Replacing residues in an antibody Fv against a Labrys DUF982 protein

The target was the DUF982 domain-containing protein from Labrys.

Target sequence: MDKRNIMDTLPWSRPVQFETDVGSHRVLVSTEEAFHYLLNNWPSIPRPRFFDAKRACLDVLAGTGEPEDARTAFIAVCEEAHVHVTQ

Starting Fv, numbered sequentially along each of its heavy (H:) and light (L:) chains: VH: EVQLVQSGAEVKKPGESLKISCKGSGYKFIYLYIGWVRQMPGKGLEWMGDINPYKSEATYSEKFKVQVTISADKSISTAYLQWSSLKASDTAMYYCARLNRFEDVKRGLGSEYWGQGTLVTVSS VL: DIVMTQTPLSLSVTPGQPASISCRSSQSLLDSDGDNLLHWYLQKPGQSPQLLIYKASNRASGVPDRFSGSGSGTDFTLKISRVEAEDVGVYYCSQDLQDPITFGQGTKVEIK

All structures and effects on binding were computed predictions, not measurements.

The first step combined H:p.Lys28Met and H:p.Glu112Tyr. H:Lys28, in CDR-H1, lay against target Asp8 and Leu61, formed a salt bridge with Glu32 and shared a backbone hydrogen bond with Leu61; H:Glu112 had no stable contact. The pair was expected to hurt, so the starting design remained the reference, the best so far. No reliable pose emerged. Losing the lysine's charge may have mattered, but neither replacement was tested alone.

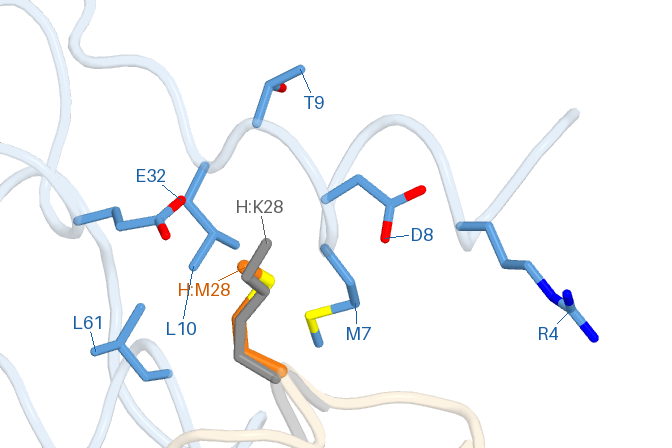
H:p.Lys28Met, with the old side chain gray, the new one orange and target residues, including Asp8, Glu32 and Leu61, blue. In every panel, a dashed line is a polar contact in that particular model; some don't hold up in repeat predictions, and the text doesn't count them.

Next, H:p.Tyr27Asn changed a CDR-H1 residue that rested on target Ala62. It was expected to hurt greatly. The variant could not be placed confidently, perhaps because a small polar amide cannot cover the surface that an aromatic ring does.

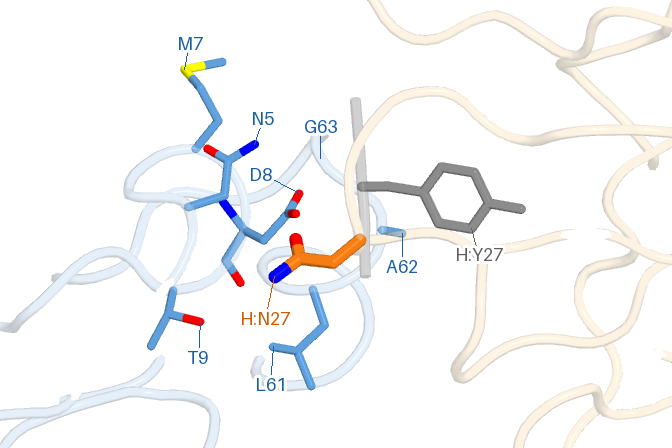
H:p.Tyr27Asn overlaid on the reference pose, near target Leu61, Ala62 and Gly63.

H:p.Tyr31Met replaced a CDR-H1 tyrosine that hydrogen-bonded to target Glu32 and His36 and nestled against both, along with Phe35 and Leu61. This was expected to hurt severely. The pose became uncertain. Methionine lacks both ring and hydroxyl, so it probably could not supply that combination of packing and polar bonding.

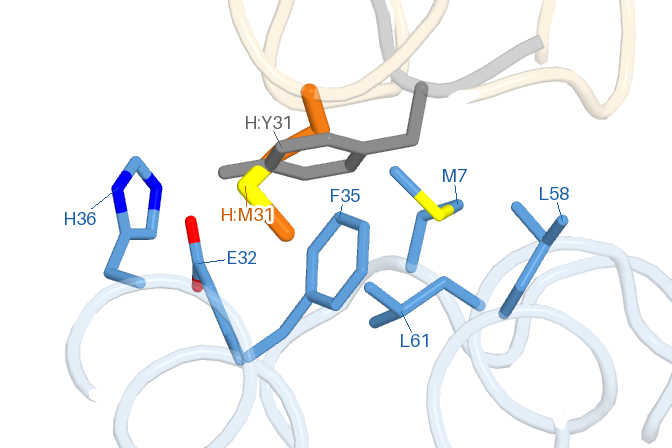
H:p.Tyr31Met among target Glu32, Phe35, His36 and Leu61.

In CDR-H2, H:p.Tyr54Phe removed the hydroxyl from a ring lying against target His36. The replacement was expected to help and entered the reference. Phenylalanine kept the same contact, suggesting that the ring was the useful part, although the contacts did not explain the gain.

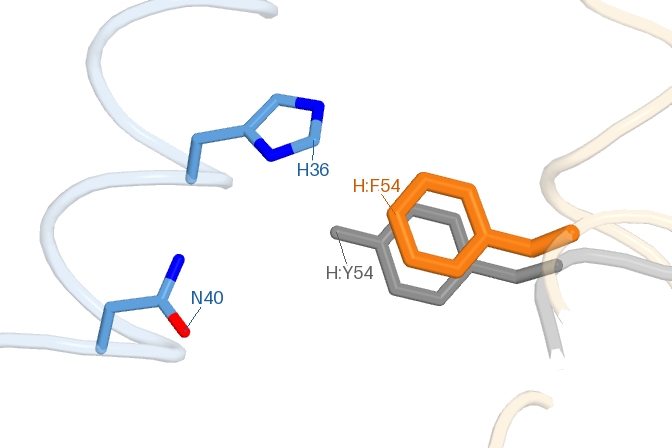
H:p.Tyr54Phe beside target His36 and Asn40.

The following step paired H:p.Asn100Pro and H:p.Val105Ile in CDR-H3. The asparagine hydrogen-bonded to target Arg55, while the valine touched Phe35, Lys54, Arg55 and Leu58. Expected to hurt, the pair was dropped. Isoleucine kept the valine's partners, but proline made no lasting contact. H:Lys106 lost its backbone hydrogen bond to target Arg55, and H:Arg107 gained a salt bridge to target Asp59 while pressing against Arg55. Lost hydrogen bonds and neighboring positive charges plausibly outweighed that bridge.

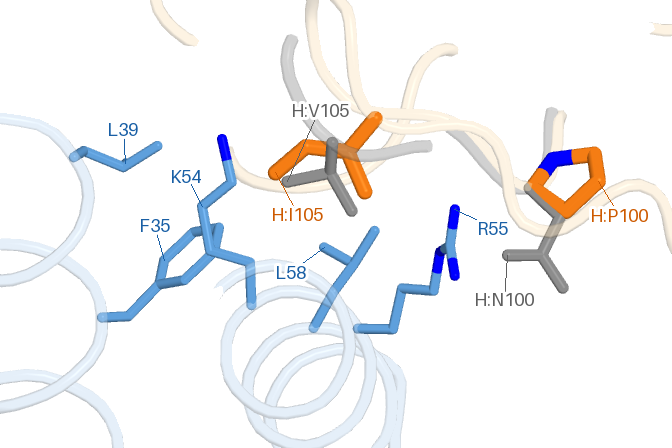
H:p.Val105Ile and H:p.Asn100Pro with target Phe35, Lys54, Arg55 and Leu58.

H:p.Tyr27Arg, H:p.Tyr31Phe, H:p.Arg98His and H:p.Arg101Pro came together. H:Tyr27 and H:Arg98 touched target Ala62, the arginine also bonding to its backbone; H:Tyr31 bonded to target Glu32 and His36, and H:Arg101 grazed Leu58. The set was expected to hurt badly and gave no dependable pose. Removing the H:Tyr31 hydroxyl was one of several possible causes.

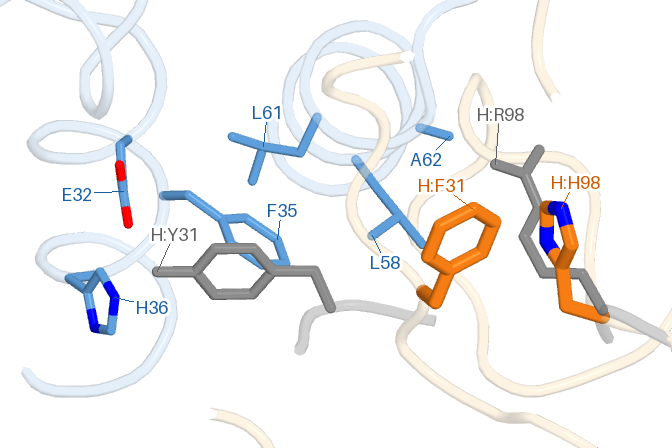
H:p.Tyr31Phe and H:p.Arg98His overlaid on the reference pose, near target Glu32, His36 and Ala62.

Another step joined H:p.Leu32Arg, H:p.Phe54Trp, H:p.Arg98Glu and H:p.Asp104Arg. On the target, the leucine touched Leu58 and Ala62, the phenylalanine His36 and the arginine Ala62, while the aspartate formed a salt bridge with Lys54. Together they were expected to hurt greatly. No trustworthy pose remained. A charge against nonpolar Leu58, or an arginine facing Lys54, could each have been costly.

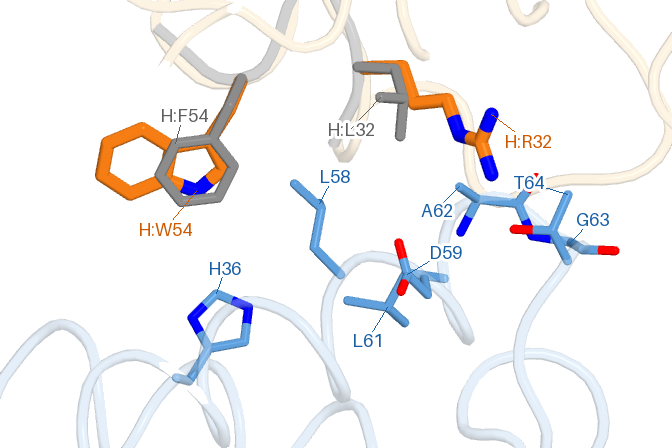
H:p.Leu32Arg and H:p.Phe54Trp overlaid on the reference pose, near target His36, Leu58 and Ala62.

Then came H:p.Tyr31His, H:p.Phe54Leu, H:p.Asn100Trp and H:p.Tyr113Ser. H:Tyr31 and H:Phe54 both met target His36, H:Asn100 bonded to Arg55, and H:Tyr113 brushed Thr64. This combination was expected to hurt heavily. Its placement was unresolved; shrinking both side chains around target His36 may have contributed.

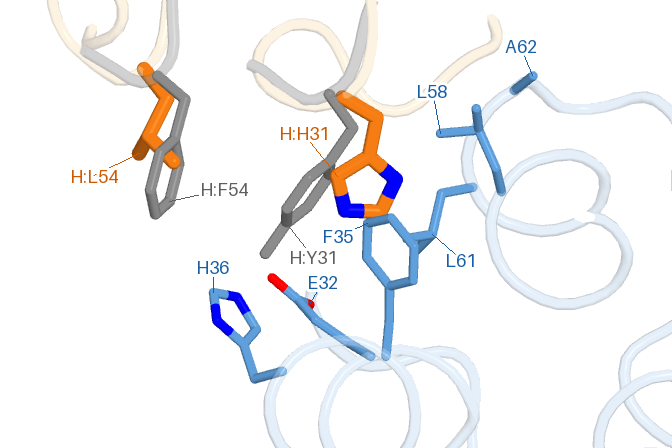
H:p.Tyr31His and H:p.Phe54Leu overlaid on the reference pose, near target Glu32, Phe35 and His36.

H:p.Asp104Leu changed only the CDR-H3 aspartate that paired with target Lys54. It was expected to hurt. Leucine reached target Leu39 and made a backbone hydrogen bond to Lys54, but the salt bridge vanished, as did the contact between H:Val105 and that lysine. The added nonpolar contact apparently did not repay the lost charge pairing.

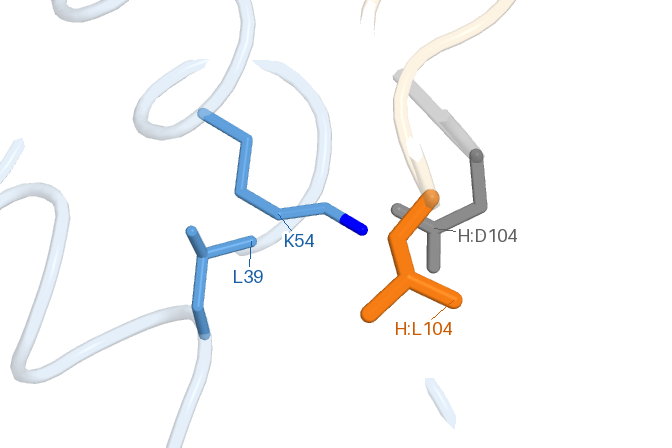
H:p.Asp104Leu beside target Leu39 and Lys54.

H:p.Leu32Met, H:p.Phe54Arg, H:p.Lys106Phe and L:p.Leu37Ser spanned both chains. H:Leu32 touched target Leu58 and Ala62, H:Phe54 met His36, and H:Lys106 had a backbone hydrogen bond with Arg55; L:Leu37 had no regular partner. The group was expected to hurt sharply. Without a credible pose the cause stayed open, though arginine may have been a poor substitute for the ring against His36.

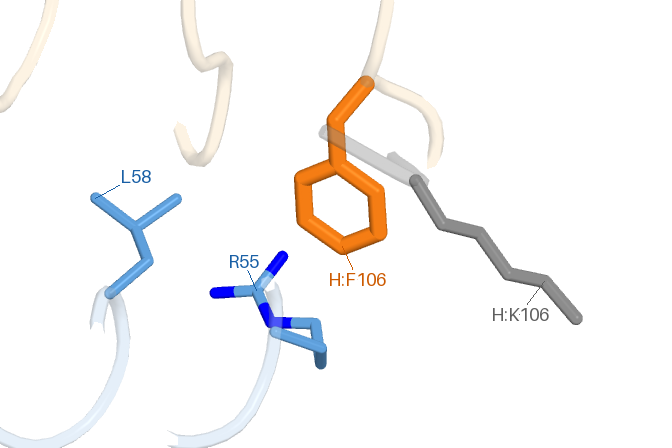
H:p.Lys106Phe overlaid on the reference pose, near target Arg55 and Leu58.

H:p.Asn52Asp and H:p.Asn100Tyr followed. H:Asn52, in CDR-H2, made no consistent contact, whereas H:Asn100 hydrogen-bonded to target Arg55. The pair was expected to help, and both were carried forward. H:Tyr100 lay against target Leu58 and Asp59 and hydrogen-bonded to Asp59 and to the backbones of Arg55 and Asp59. H:Arg107 gained a salt bridge to Asp59, while H:Lys106 lost its bond to Arg55. Since H:Asp52 still had no stable partner, the tyrosine's longer reach was the likelier cause, though it was not isolated.

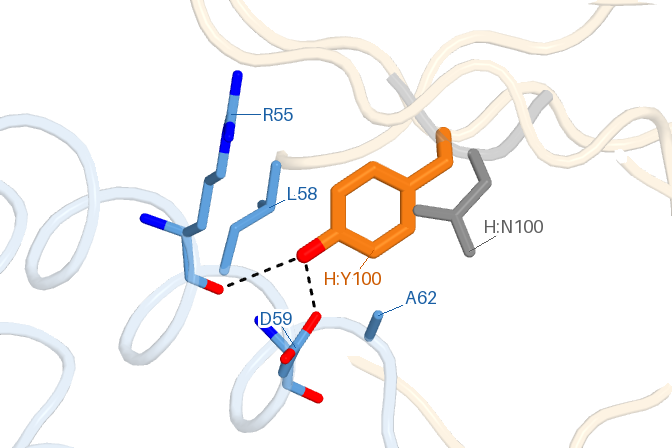
H:p.Asn100Tyr among target Arg55, Leu58, Asp59 and Ala62.

In CDR-L3, L:p.Gln98Glu altered a residue without a persistent target contact. It was expected neither to help nor to hurt, and the reference stood. H:Lys28 gained a hydrogen bond to the target Asp8 backbone, but the glutamate itself found no partner, which probably explained the indifference.

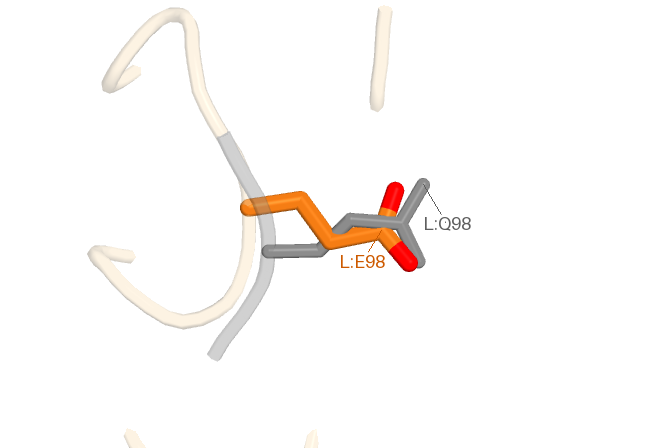
L:p.Gln98Glu, with no target residue close enough to draw.

H:p.Tyr27Phe and H:p.Arg98Tyr changed the ring resting on target Ala62 and the arginine bonding to its backbone. They were expected to hurt greatly. No pose could be assigned with confidence. Phenylalanine preserves the ring, which made losing the arginine the stronger suspect, without proving it.

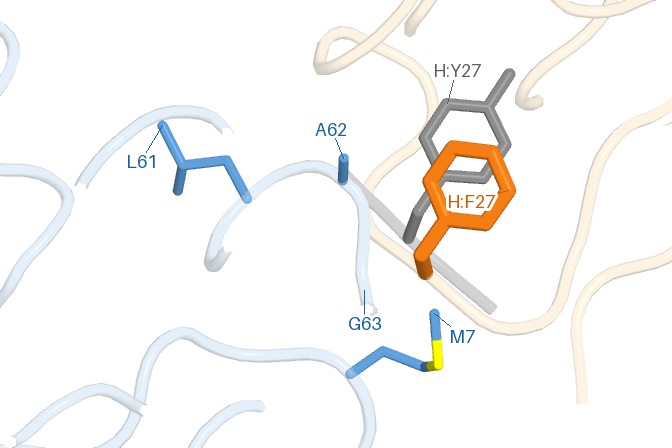
H:p.Tyr27Phe overlaid on the reference pose, near target Leu61, Ala62 and Gly63.

H:p.Tyr27Trp enlarged that same ring over target Ala62. Little change was expected, and tyrosine stayed. Tryptophan kept the contact, and H:Lys28 again bonded to the target Asp8 backbone. Set beside the asparagine result, this suggested that aromatic surface mattered more than the particular ring.

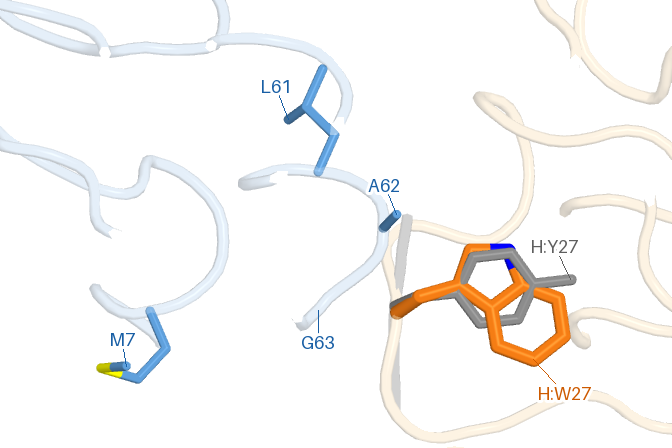
H:p.Tyr27Trp beside target Met7, Leu61 and Ala62.

The next step comprised H:p.Lys28Ile, H:p.Asp104Trp, H:p.Val105Tyr and H:p.Arg107Asn. In the reference, salt bridges linked H:Lys28 to target Asp8 and Glu32, H:Asp104 to Lys54, and H:Arg107 to Asp59; H:Val105 touched target Lys54, Arg55 and Leu58. These replacements were expected to hurt severely. The pose was indeterminate, plausibly because charge pairs were removed while bulky rings crowded CDR-H3.

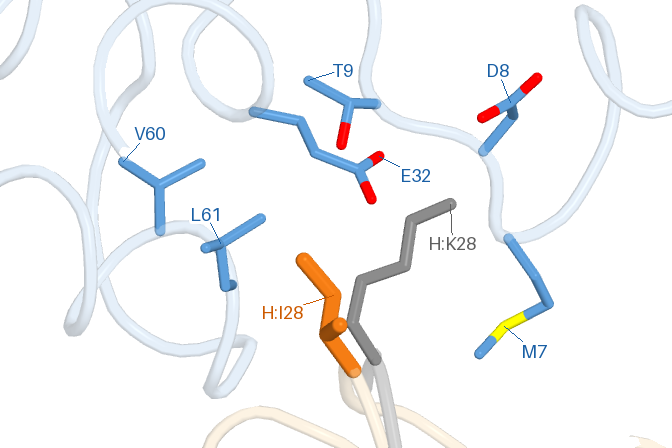
H:p.Lys28Ile overlaid on the reference pose, near target Asp8, Glu32 and Leu61.

H:p.Val105Ile, H:p.Arg107Pro, H:p.Ser111Leu and L:p.Gln98Glu were then combined. The valine touched target Lys54, Arg55 and Leu58, the arginine paired with Asp59, and the others had no stable contacts. Expected to help, the whole set entered the reference. H:Ile105 met target Phe35, Lys54 and Leu58, and H:Pro107 leaned on Arg55, giving up the salt bridge. H:Tyr100 gained contact with target Ala62 but lost its bond to the Arg55 backbone; H:Leu111 and L:Glu98 remained unengaged. Better nonpolar packing and a stiffer loop were possible reasons, but no single replacement could take the credit, and isoleucine had also appeared in a rejected pair.

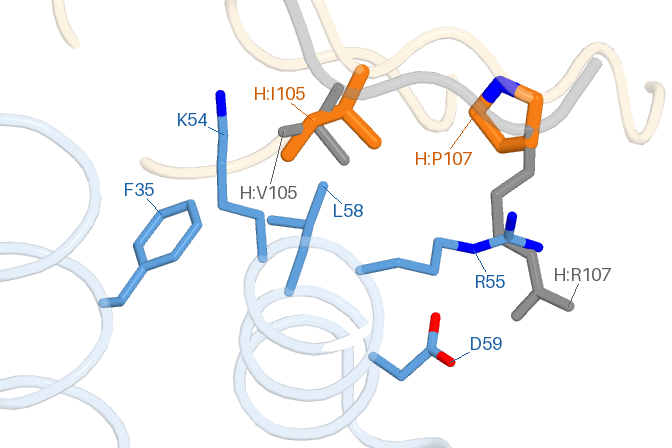
H:p.Val105Ile and H:p.Arg107Pro with target Phe35, Lys54, Arg55, Leu58 and Asp59.

H:p.Tyr31Leu and H:p.Leu109Phe changed the tyrosine bonded to target Glu32 and His36 and a CDR-H3 leucine that skimmed Arg55. The pair was expected to hurt badly. No convincing pose resulted, consistent with a need for the tyrosine's ring and hydroxyl, although the phenylalanine may have contributed.

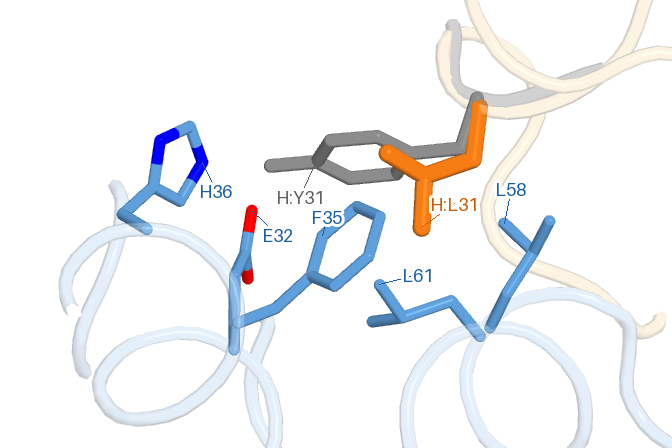
H:p.Tyr31Leu overlaid on the reference pose, near target Glu32, Phe35, His36 and Leu61.

The best design carried H:p.Asn52Asp, H:p.Tyr54Phe, H:p.Asn100Tyr, H:p.Val105Ile, H:p.Arg107Pro, H:p.Ser111Leu and L:p.Gln98Glu. It was predicted to be far better than the start, with moderate confidence in its modelled interface.

Final sequence: VH: EVQLVQSGAEVKKPGESLKISCKGSGYKFIYLYIGWVRQMPGKGLEWMGDIDPFKSEATYSEKFKVQVTISADKSISTAYLQWSSLKASDTAMYYCARLYRFEDIKPGLGLEYWGQGTLVTVSS VL: DIVMTQTPLSLSVTPGQPASISCRSSQSLLDSDGDNLLHWYLQKPGQSPQLLIYKASNRASGVPDRFSGSGSGTDFTLKISRVEAEDVGVYYCSQDLEDPITFGQGTKVEIK

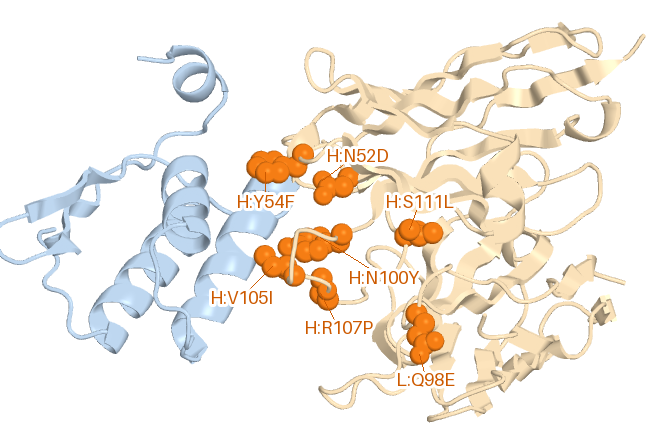
The final complex, with the target pale blue, the binder pale orange and side chains differing from the start as orange spheres.

The predictions favored a heavy-chain interface covering the target's helical patch of Phe35, Leu39, Leu58, Leu61 and Ala62 with nonpolar and aromatic side chains, including H:Leu32, H:Phe102, H:Ile105 and a ring at H:27. They favored tyrosine at H:31 and H:100, where packing came with hydrogen bonds to target Glu32, His36 and Asp59, but phenylalanine at H:54, where the ring only lay against His36. Around that patch, they supported keeping acidic H:Asp104 opposite target Lys54, and H:Lys28 and H:Arg98 bonded to the target backbone, while proline was acceptable at H:107. The clearest things to avoid were a small polar residue at H:27, loss of the tyrosine at H:31 and a nonpolar residue at H:104. Changing several contact residues at once was also usually expected to hurt.